# Mutating an antibody Fv against a bacterial DUF3136 protein

The target is a bacterial DUF3136 domain-containing protein, and the sequence used here may be a single domain of it. The site is a largely helical surface with an adjoining loop, mixing aromatic, charged and aliphatic side chains.

Target sequence: MTKTLKPLTIAALESGFPAYCKALRRLVEAGSSLEKVKRTICWDCLQRLHSSLPRTYHSPEYLFYQYIRTKLILKEI

Starting Fv: VH: QVQLVQSGAEVKKPGSSVKVSCKASGYTFNSYVISWVRQAPGQGLEWIGGIVPINGKTNYNAKFQGRVTITVDKSTTTAYMELSSLRSEDTAVYFCARTPIDPSIFGFDVWGQGTTVTVSS VL: DIQMTQSPSSLSASVGDRVTITCKASQSIYDILAWYQQKPGKAPKFLIYAASILDSGVPDRFSGSGSGTDFTLTISSLQPEDFATYFCQQERLNTITFGQGTKLEIK

Modelled complex:
């Protein structure tokens, strides 16, 4: 079942950005596959926000791979 | 003021080694990866490798694997790049540069001034 | 390795001109792309990251766009200080490569 509410305004998406980023980070840290992560609400919200304000907000692809990069950087060798 | 200050120019013979230093100041050293990038005369930029100061983890361009060693001294906030078995094609300006560990930004936001290394017989 | 191909390799333009420089990746790098400006004898200067986000203090005449494999840097109205060489750079999964550069010369 998909959510069928009115599209969020840009202002609502902007206020939710930290929460969407945190949700995505948790999924990466849990080892979720890109395919599963792409189906989440936080991915959809991040994608909409980036499409509307690409100079201000990172894409979900950028964040996904950067969270993986940070995870790898901070792991003990 | 954020700075990366590199050691002076070097003239080397083929087959020798060079060690370039990069002194960091004005920021939290452990929050950034330090990378080395070179530029041969009239050529583009080539990434050599990088080091994570907090844990010492290195990542090298495969082209340089086996000839390059990147290290840090956290007490002096200094990174080093040593390139061995020098050849004439290693003649270049060598830059250090930083990139944040924090994923909100990527790319080399601060660069050293460059160190010219000349390899000639 | 991901190859980064810039075009043109050089161009001549006048102050006030609109200039577009392109960068093409051999495979998708999403929007994990940065742009740099380099003047002779100097280190590169950070301009843009994540394909389109300007670094602090970079003038609004600079803009970046693209995702996947095709990217552009645009300067909407050239200033005298903009004559330099421009490089793109990718960093997908800790693999870093640069474009070969585009030299922007005064006409």
């Amino acid at each position: 079942m998909t959510k069928t509410l009115k599209p969020l305004t840009i202002a609502a998406l902007e206020s939710g950005f930290p929460a969407y980023c945190k949700a995505l980070r948790r999924l990466v840290e849990a080892g979720s596959s890109l395919e599963k992560v792409k189906r989440t609400i936080c991915w959809d919200c991040l994608q909409r926000l980036h499409s509307s304000l690409p100079r201000t907000y990172h894409s979900p692809e950028y964040l996904f791979y950067q969270y993986i990069r940070t995870k790898l950087i901070l792991k003990e060798i | 003021q954020v700075q990366l200050v590199q050691s002076g120019a070097e003239v080397k013979k083929p087959g020798s080694s060079v060690k370039v230093s990069c002194k960091a100041s004005g920021y939290t050293f452990n929050s950034y990866v330090i990378s080395w990038v070179r530029q041969a005369p009239g050529q583009g930029l080539e990434w050599i490798g990088g080091i994570v100061p907090i844990n010492g983890k290195t990542n090298y361009n495969a082209k340089f694997q086996g000839r390059v060693t990147i290290t840090v001294d956290k007490s002096t906030t200094t990174a080093y790049m040593e390139l061995s078995s020098l050849r004439s094609e290693d003649t270049a300006v060598y830059f250090c540069a930083r990139t944040p560990i924090d994923p909100s930004i990527f790319g080399f936001d601060v660069w050293g001034q460059g160190t010219t290394v000349t390899v000639s017989s | 390795d991901i190859q980064m191909t810039q075009s043109p390799s050089s161009l001549s333009a006048s102050v006030g001109d609109r200039v577009t420089i392109t960068c093409k990746a051999s495979q998708s790098i999403y929007d994990i792309l940065a742009w740099y400006q380099q003047k002779p004898g100097k280190a590169p200067k950070f301009l843009i990251y994540a394909a389109s986000i300007l670094d602090s203090g970079v003038p609004d005449r600079f803009s970046g766009s693209g995702s996947g494999t095709d990217f552009t840097l645009t300067i909407s109205s050239l200033q005298p200080e903009d004559f330099a060489t421009y490089f793109c750079q990718q960093e997908r999964l800790n693999t870093i490569t640069f474009g070969q550069g585009t030299k922007l010369e005064i006409k």

Antibody residues carry H: or L: for the heavy or light chain, and unprefixed residues belong to the target. Numbering runs sequentially along each chain. Every structure here, and every gain, loss or neutral effect, is a computational estimate rather than a measurement.

At the start, the light chain covers the target from Pro54 to Tyr65 and reaches Arg69. CDR-H3 lies along the helix from Tyr62 to Leu74, and CDR-H2 meets Leu72 and Ile73. Each step makes one mutation in the incumbent, the best design so far.

## Step 1: H:Ile105Lys

When H:Ile105Lys is introduced, the complex is predicted to be tighter. This CDR-H3 position only grazes Tyr62 and Gln66 with either side chain, so the contacts do not explain the gain. Lysine may simply suit a partly exposed position better than a hydrophobic residue does. The variant becomes the incumbent.

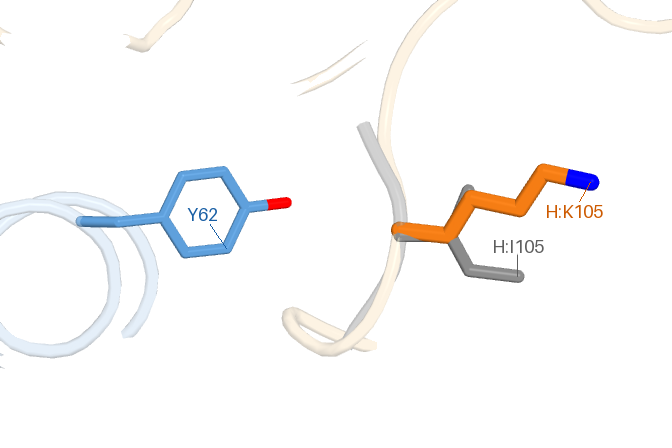
H:Ile105Lys beside Tyr62, with the old side chain in gray, the new one in orange and the target in blue. Dashes in these pictures mark polar contacts in a single prediction; a bond that most other predictions lack is treated as absent in the text.

## Step 2: L:Tyr30Met

Applied to the incumbent, L:Tyr30Met is expected to disfavor binding. The CDR-L1 tyrosine rests against Glu61 and Tyr65 and hydrogen-bonds to the latter. Methionine keeps only the Glu61 contact, and letting go of Tyr65 probably outweighs a new backbone hydrogen bond from H:Lys105 to Tyr62. The tyrosine stays.

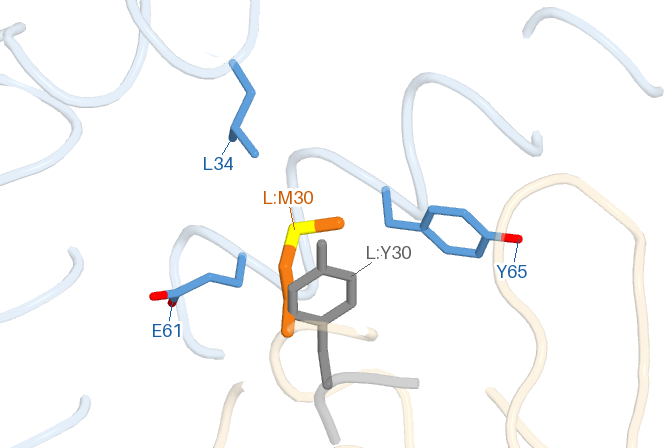
L:Tyr30Met with the target's Leu34, Glu61 and Tyr65.

## Step 3: L:Glu91Asp

The computed outcome of L:Glu91Asp is a loss of binding. In CDR-L3, the glutamate forms a salt bridge with Arg69 and also packs against it. Aspartate, a methylene shorter, preserves the charge pair without the packing, while L:Leu93 gains contact with Tyr65. Reach seems to matter as well as charge, and glutamate is retained.

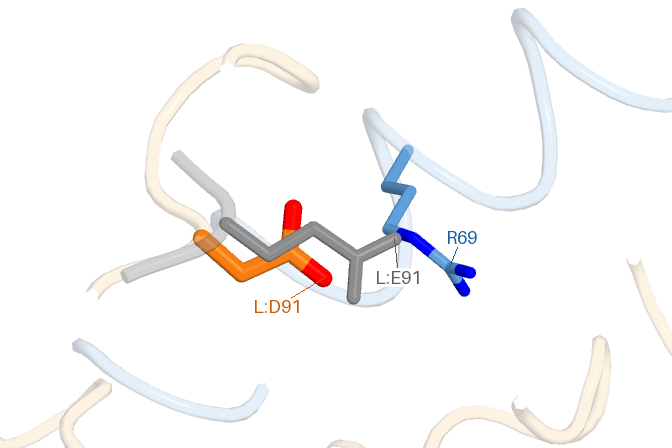
L:Glu91Asp next to Arg69 of the target.

## Step 4: H:Val52Leu

The prediction for H:Val52Leu is a large setback. Valine in CDR-H2 sits against Ile73, but the leucine variant cannot be placed reliably on the target, so there are no new contacts to interpret. A longer side chain might crowd this spot, though that is conjecture. The incumbent stands.

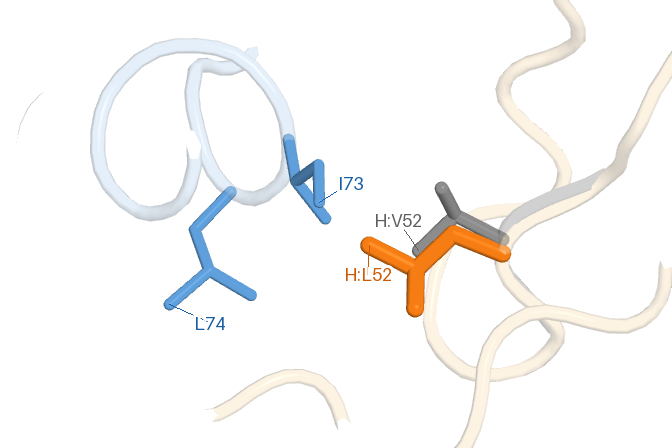
H:Val52Leu, laid onto the incumbent's pose, with Ile73 and Leu74.

## Step 5: L:Arg92Tyr

With L:Arg92Tyr in place, the modelled complex is about as tight as before. The CDR-L3 arginine merely brushes Tyr65, whereas tyrosine packs against it and adds a hydrogen bond. The fuller contact brings no evident benefit, and the mutation is left out.

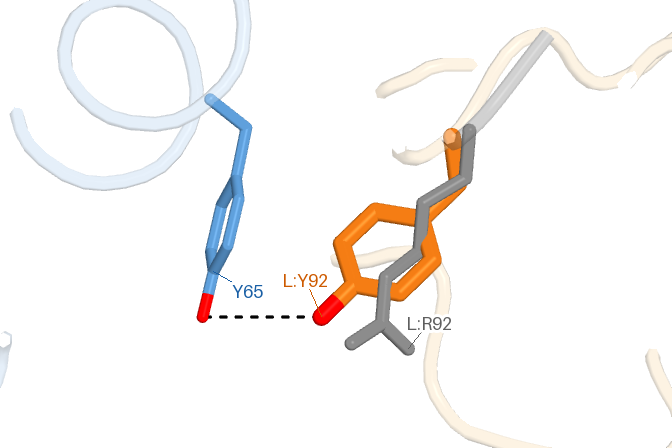
L:Arg92Tyr alongside the target's Tyr65.

## Step 6: L:Ser52Leu

Made in the incumbent, L:Ser52Leu is predicted to favor binding. The small CDR-L2 serine hardly reaches Arg55, while leucine lies against both Pro54 and Arg55 in the target's loop. A proline ring and an arginine's aliphatic stem offer nonpolar surface, and covering it plausibly supplies the gain. Leucine is carried forward with H:Lys105.

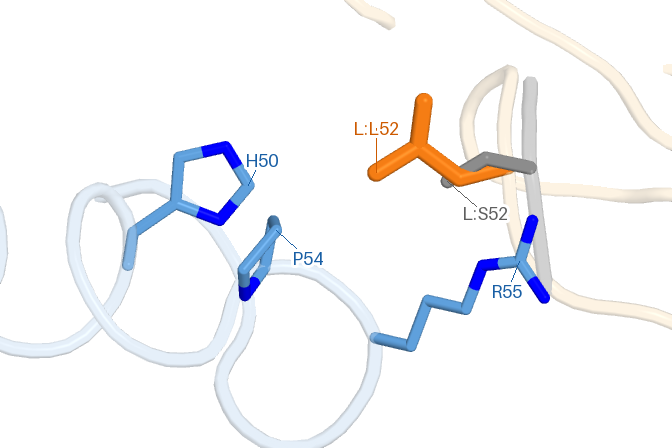
L:Ser52Leu with the target's His50, Pro54 and Arg55.

## Step 7: H:Val52Ile

For engagement of the target, H:Val52Ile gives a computed loss. Isoleucine meets Ile73 as valine does, but across the interface L:Leu93 picks up Ile68 and L:Leu52 comes off Arg55. The extra methyl group may shift how the Fv sits. Taken with the leucine variant, this suggests little spare room, and valine remains.

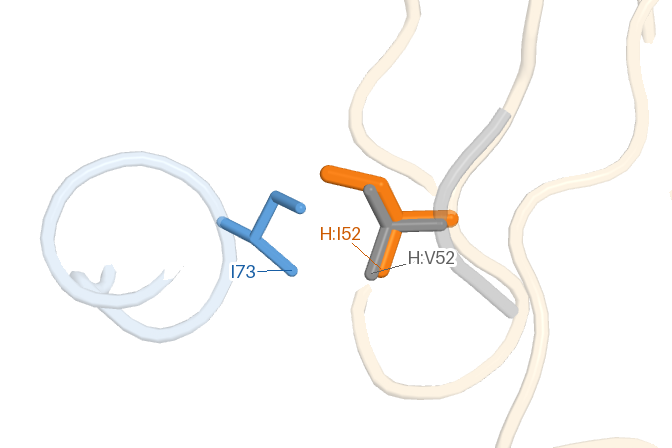
H:Val52Ile beside Ile73 of the target.

## Step 8: L:Ile53Asp

L:Ile53Asp amounts to a large predicted setback. The CDR-L2 isoleucine only skims Arg55 and His58, and aspartate makes a hydrogen bond to His58. Meanwhile L:Leu52 trades its packing against Arg55 for a backbone hydrogen bond, and H:Lys57 contacts Glu76. Stripping water from a carboxylate and disturbing the neighboring leucine may cost more than these additions return. The mutation is dropped.

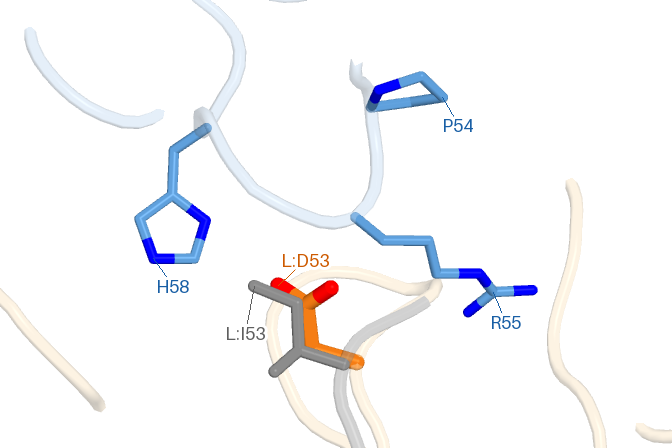
L:Ile53Asp with the target's Pro54, Arg55 and His58.

## Step 9: L:Arg92Tyr

When L:Arg92Tyr is introduced again, now alongside L:Leu52, predicted binding is essentially no different. Tyrosine once more turns a glancing contact with Tyr65 into packing, this time without the hydrogen bond. L:Ile32 loses Tyr65, and H:Lys105 gains a backbone hydrogen bond to Tyr62, so the changes may offset one another. Arginine is kept.

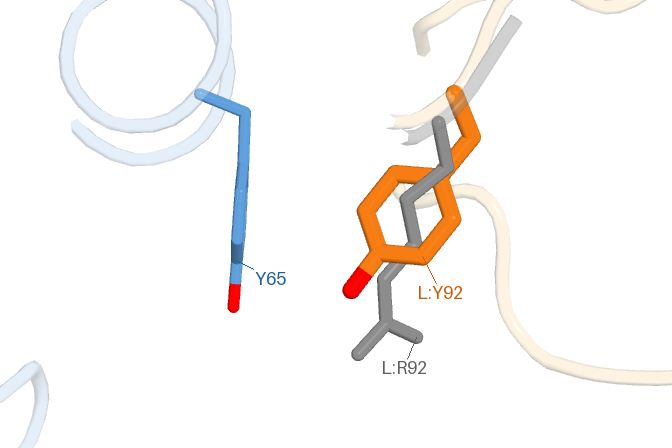
L:Arg92Tyr and the target residue Tyr65.

## Step 10: L:Ile53Gln

Applied to the incumbent, L:Ile53Gln disfavors binding in the model. Glutamine engages the loop more than isoleucine does, hydrogen-bonding to the Pro54 backbone and leaning on Arg55, but L:Leu52 loses its own packing against Arg55. Both polar replacements share that loss, which suggests that isoleucine helps by leaving its neighbor well seated. It stays in place.

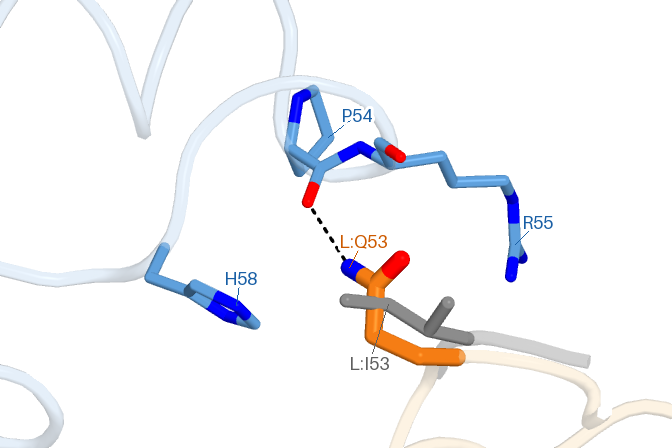
L:Ile53Gln near Pro54, Arg55 and His58 of the target.

## Step 11: L:Tyr30Leu

The expected outcome of L:Tyr30Leu is a large loss of binding. Leucine still touches Glu61 and Tyr65 but cannot make the hydrogen bond, and L:Leu52 slips off Arg55. Neither leucine nor methionine replaces tyrosine, pointing to a role for its ring, its hydroxyl or both. The local contacts do not explain why leucine costs so much. The incumbent is unchanged.

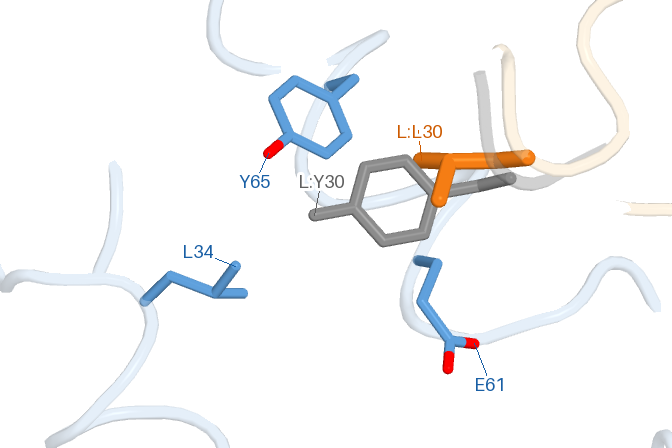
L:Tyr30Leu with the target's Leu34, Glu61 and Tyr65.

## Step 12: L:Asn94Asp

L:Asn94Asp is computed to be a neutral change. The CDR-L3 asparagine lightly touches Arg69, and aspartate has an equally slight contact with Leu72, forming no salt bridge to the arginine. H:Lys105 gains a backbone hydrogen bond to Tyr62. The added charge appears to find no partner, and the mutation is not adopted.

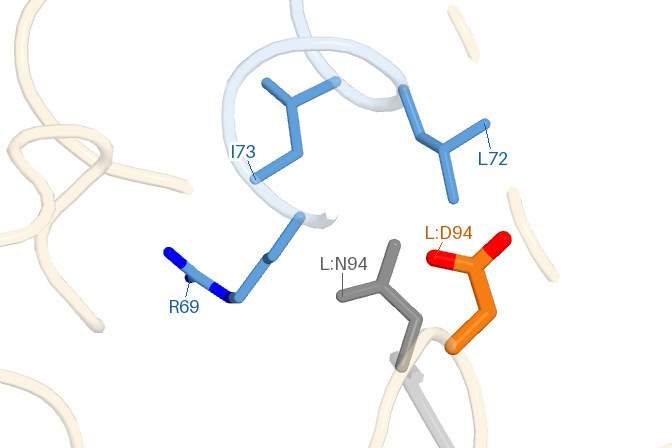
L:Asn94Asp with the target's Arg69, Leu72 and Ile73.

## Step 13: H:Pro103Tyr

When H:Pro103Tyr is introduced, the predicted complex is tighter. The CDR-H3 proline packs against Gln66 and Tyr67, with a backbone hydrogen bond to Tyr62. Tyrosine instead lies along Gln66, Arg69 and Ile73, on successive turns of the helix.

The loop's backbone hydrogen bonds rearrange too. H:Pro100 releases Arg69 and H:Ile101 releases Thr70, while H:Asp102 takes up Gln66 and Thr70 and H:Phe106 bonds to Tyr62. Both the broad ring and the reseated loop probably contribute. This variant becomes the incumbent.

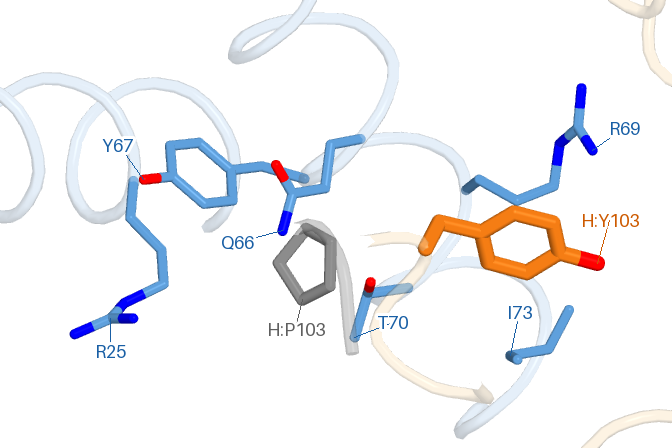
H:Pro103Tyr with target residues including Gln66, Tyr67, Arg69, Thr70 and Ile73.

## Step 14: H:Tyr103Asn

In the new incumbent, H:Tyr103Asn is expected to disfavor binding. Asparagine gives up the ring's packing for a backbone hydrogen bond to Gln66. H:Pro100 and H:Ile101 recover their earlier bonds and the H:Lys105 backbone engages Arg69, but hydrogen bonds from H:Asp102 to Thr70 and from L:Glu91 and L:Asn94 to Arg69 disappear. A small polar residue apparently cannot cover this helical face, so tyrosine stays.

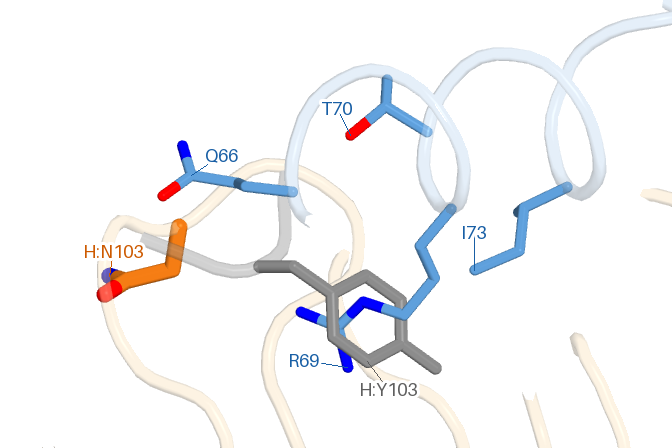
H:Tyr103Asn with the target's Gln66, Arg69, Thr70 and Ile73.

## Step 15: L:Tyr49Trp

For engagement of the target, L:Tyr49Trp brings a large predicted loss. This framework position rests against His58 with either ring, and no other contact changes, so the contacts leave the result unexplained. The bulkier indole may fit poorly in the space available. Tyrosine is retained.

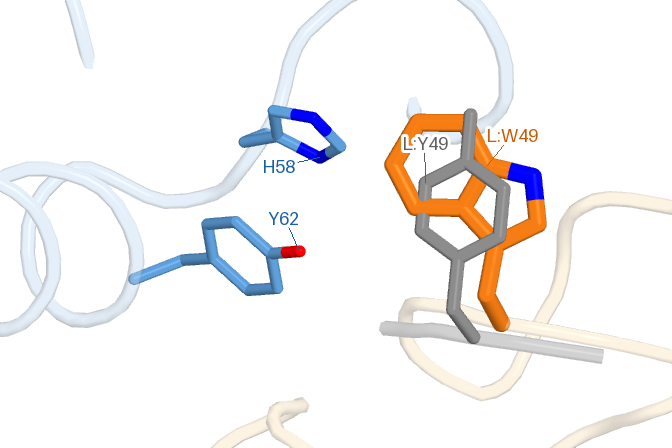
L:Tyr49Trp beside His58 and Tyr62 of the target.

## Step 16: H:Tyr103Ile

H:Tyr103Ile comes out as a large computed setback. Isoleucine reverts to proline's contacts, packing against Gln66 and Tyr67 with a backbone hydrogen bond to Tyr62. H:Asp102 and H:Phe106 lose their backbone bonds, while H:Pro100 bonds to Arg69 and H:Ile101 to Arg69 and Thr70. Hydrophobicity alone seems insufficient without the length and flat face of tyrosine, which remains.

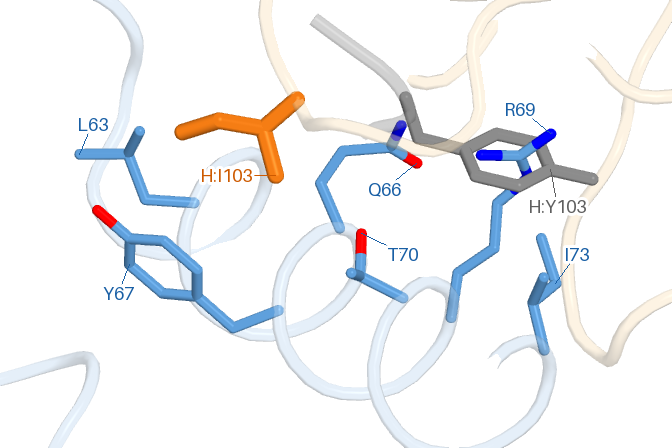
H:Tyr103Ile with target residues including Gln66, Tyr67, Arg69 and Ile73.

## Step 17: H:Phe106Leu

Applied to the incumbent, H:Phe106Leu is predicted to weaken binding. The CDR-H3 phenylalanine nestles among Tyr62, Tyr65, Gln66 and Arg69. Leucine holds on to Tyr62 and Gln66, including the backbone hydrogen bond to Tyr62, but misses Tyr65 and Arg69. New packing of H:Tyr103 on Thr70 and L:Arg92 on Tyr65 apparently does not make up for the smaller side chain. The incumbent stands.

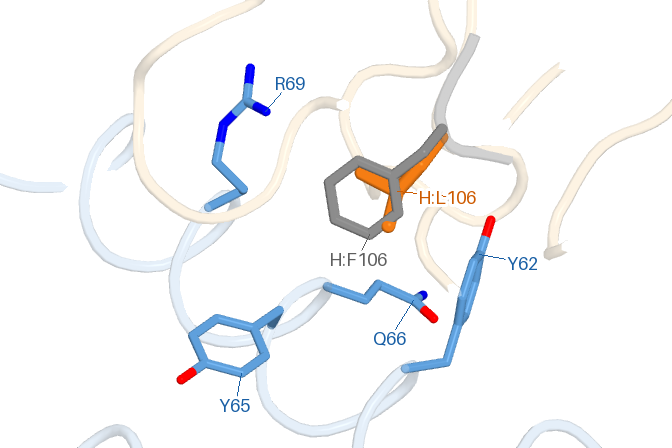
H:Phe106Leu with the target's Tyr62, Tyr65, Gln66 and Arg69.

## Step 18: H:Phe106Glu

The prediction for H:Phe106Glu is a large setback. Of the ring's partners, glutamate keeps only Tyr62, through packing and a hydrogen bond. H:Asp102 also loses its backbone bonds to Gln66 and Thr70, and L:Tyr49 leaves His58. No salt bridge forms with Arg69, so the mutation probably puts a poorly compensated charge where a nonpolar ring fits. It is rejected.

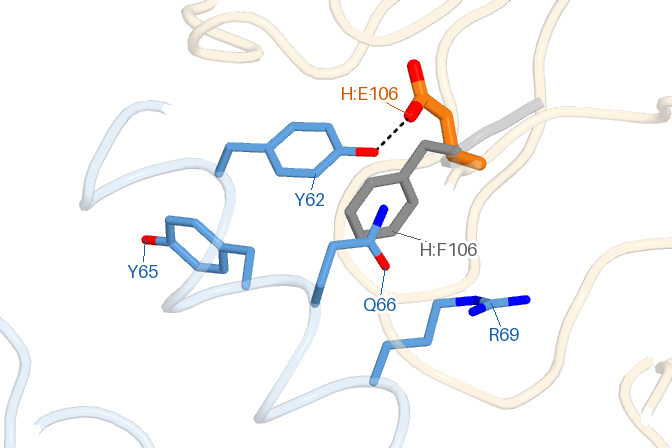
H:Phe106Glu amid Tyr62, Tyr65, Gln66 and Arg69 of the target.

## The resulting design and what the target wants

The best design of the series carries H:Ile105Lys + L:Ser52Leu + H:Pro103Tyr. It is predicted to bind far better than the starting Fv, and its interface is modelled with confidence.

Final Fv: VH: QVQLVQSGAEVKKPGSSVKVSCKASGYTFNSYVISWVRQAPGQGLEWIGGIVPINGKTNYNAKFQGRVTITVDKSTTTAYMELSSLRSEDTAVYFCARTPIDYSKFGFDVWGQGTTVTVSS VL: DIQMTQSPSSLSASVGDRVTITCKASQSIYDILAWYQQKPGKAPKFLIYAALILDSGVPDRFSGSGSGTDFTLTISSLQPEDFATYFCQQERLNTITFGQGTKLEIK

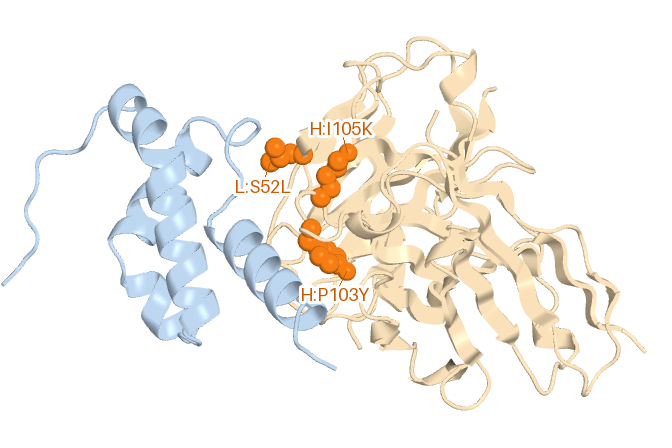
The whole final complex, with the target in pale blue, the Fv in pale orange and the side chains that differ from the start as orange spheres.

The predictions favor aromatic side chains along the target's helix: phenylalanine at H:106 between Tyr62 and Arg69, tyrosine at H:103 from Gln66 to Ile73, and tyrosine at L:30 against Glu61 and Tyr65. In the final model L:Tyr30 keeps its packing but not its hydrogen bond. Arg69 is better served by glutamate than by aspartate at L:91. At the target's loop, the preference is for nonpolar residues, with leucine at L:52 over Pro54 and Arg55 and isoleucine beside it at L:53. Lysine is preferred to isoleucine at H:105, although it makes little contact.

The predictions argue against enlarging H:Val52 or L:Tyr49, making L:53 polar or acidic, and replacing the rings at L:30, H:103 or H:106 with nonaromatic side chains. The mutations tried at L:92 and L:94 make little difference. Across this surface, well-fitted packing is a better guide to predicted binding than an extra hydrogen bond.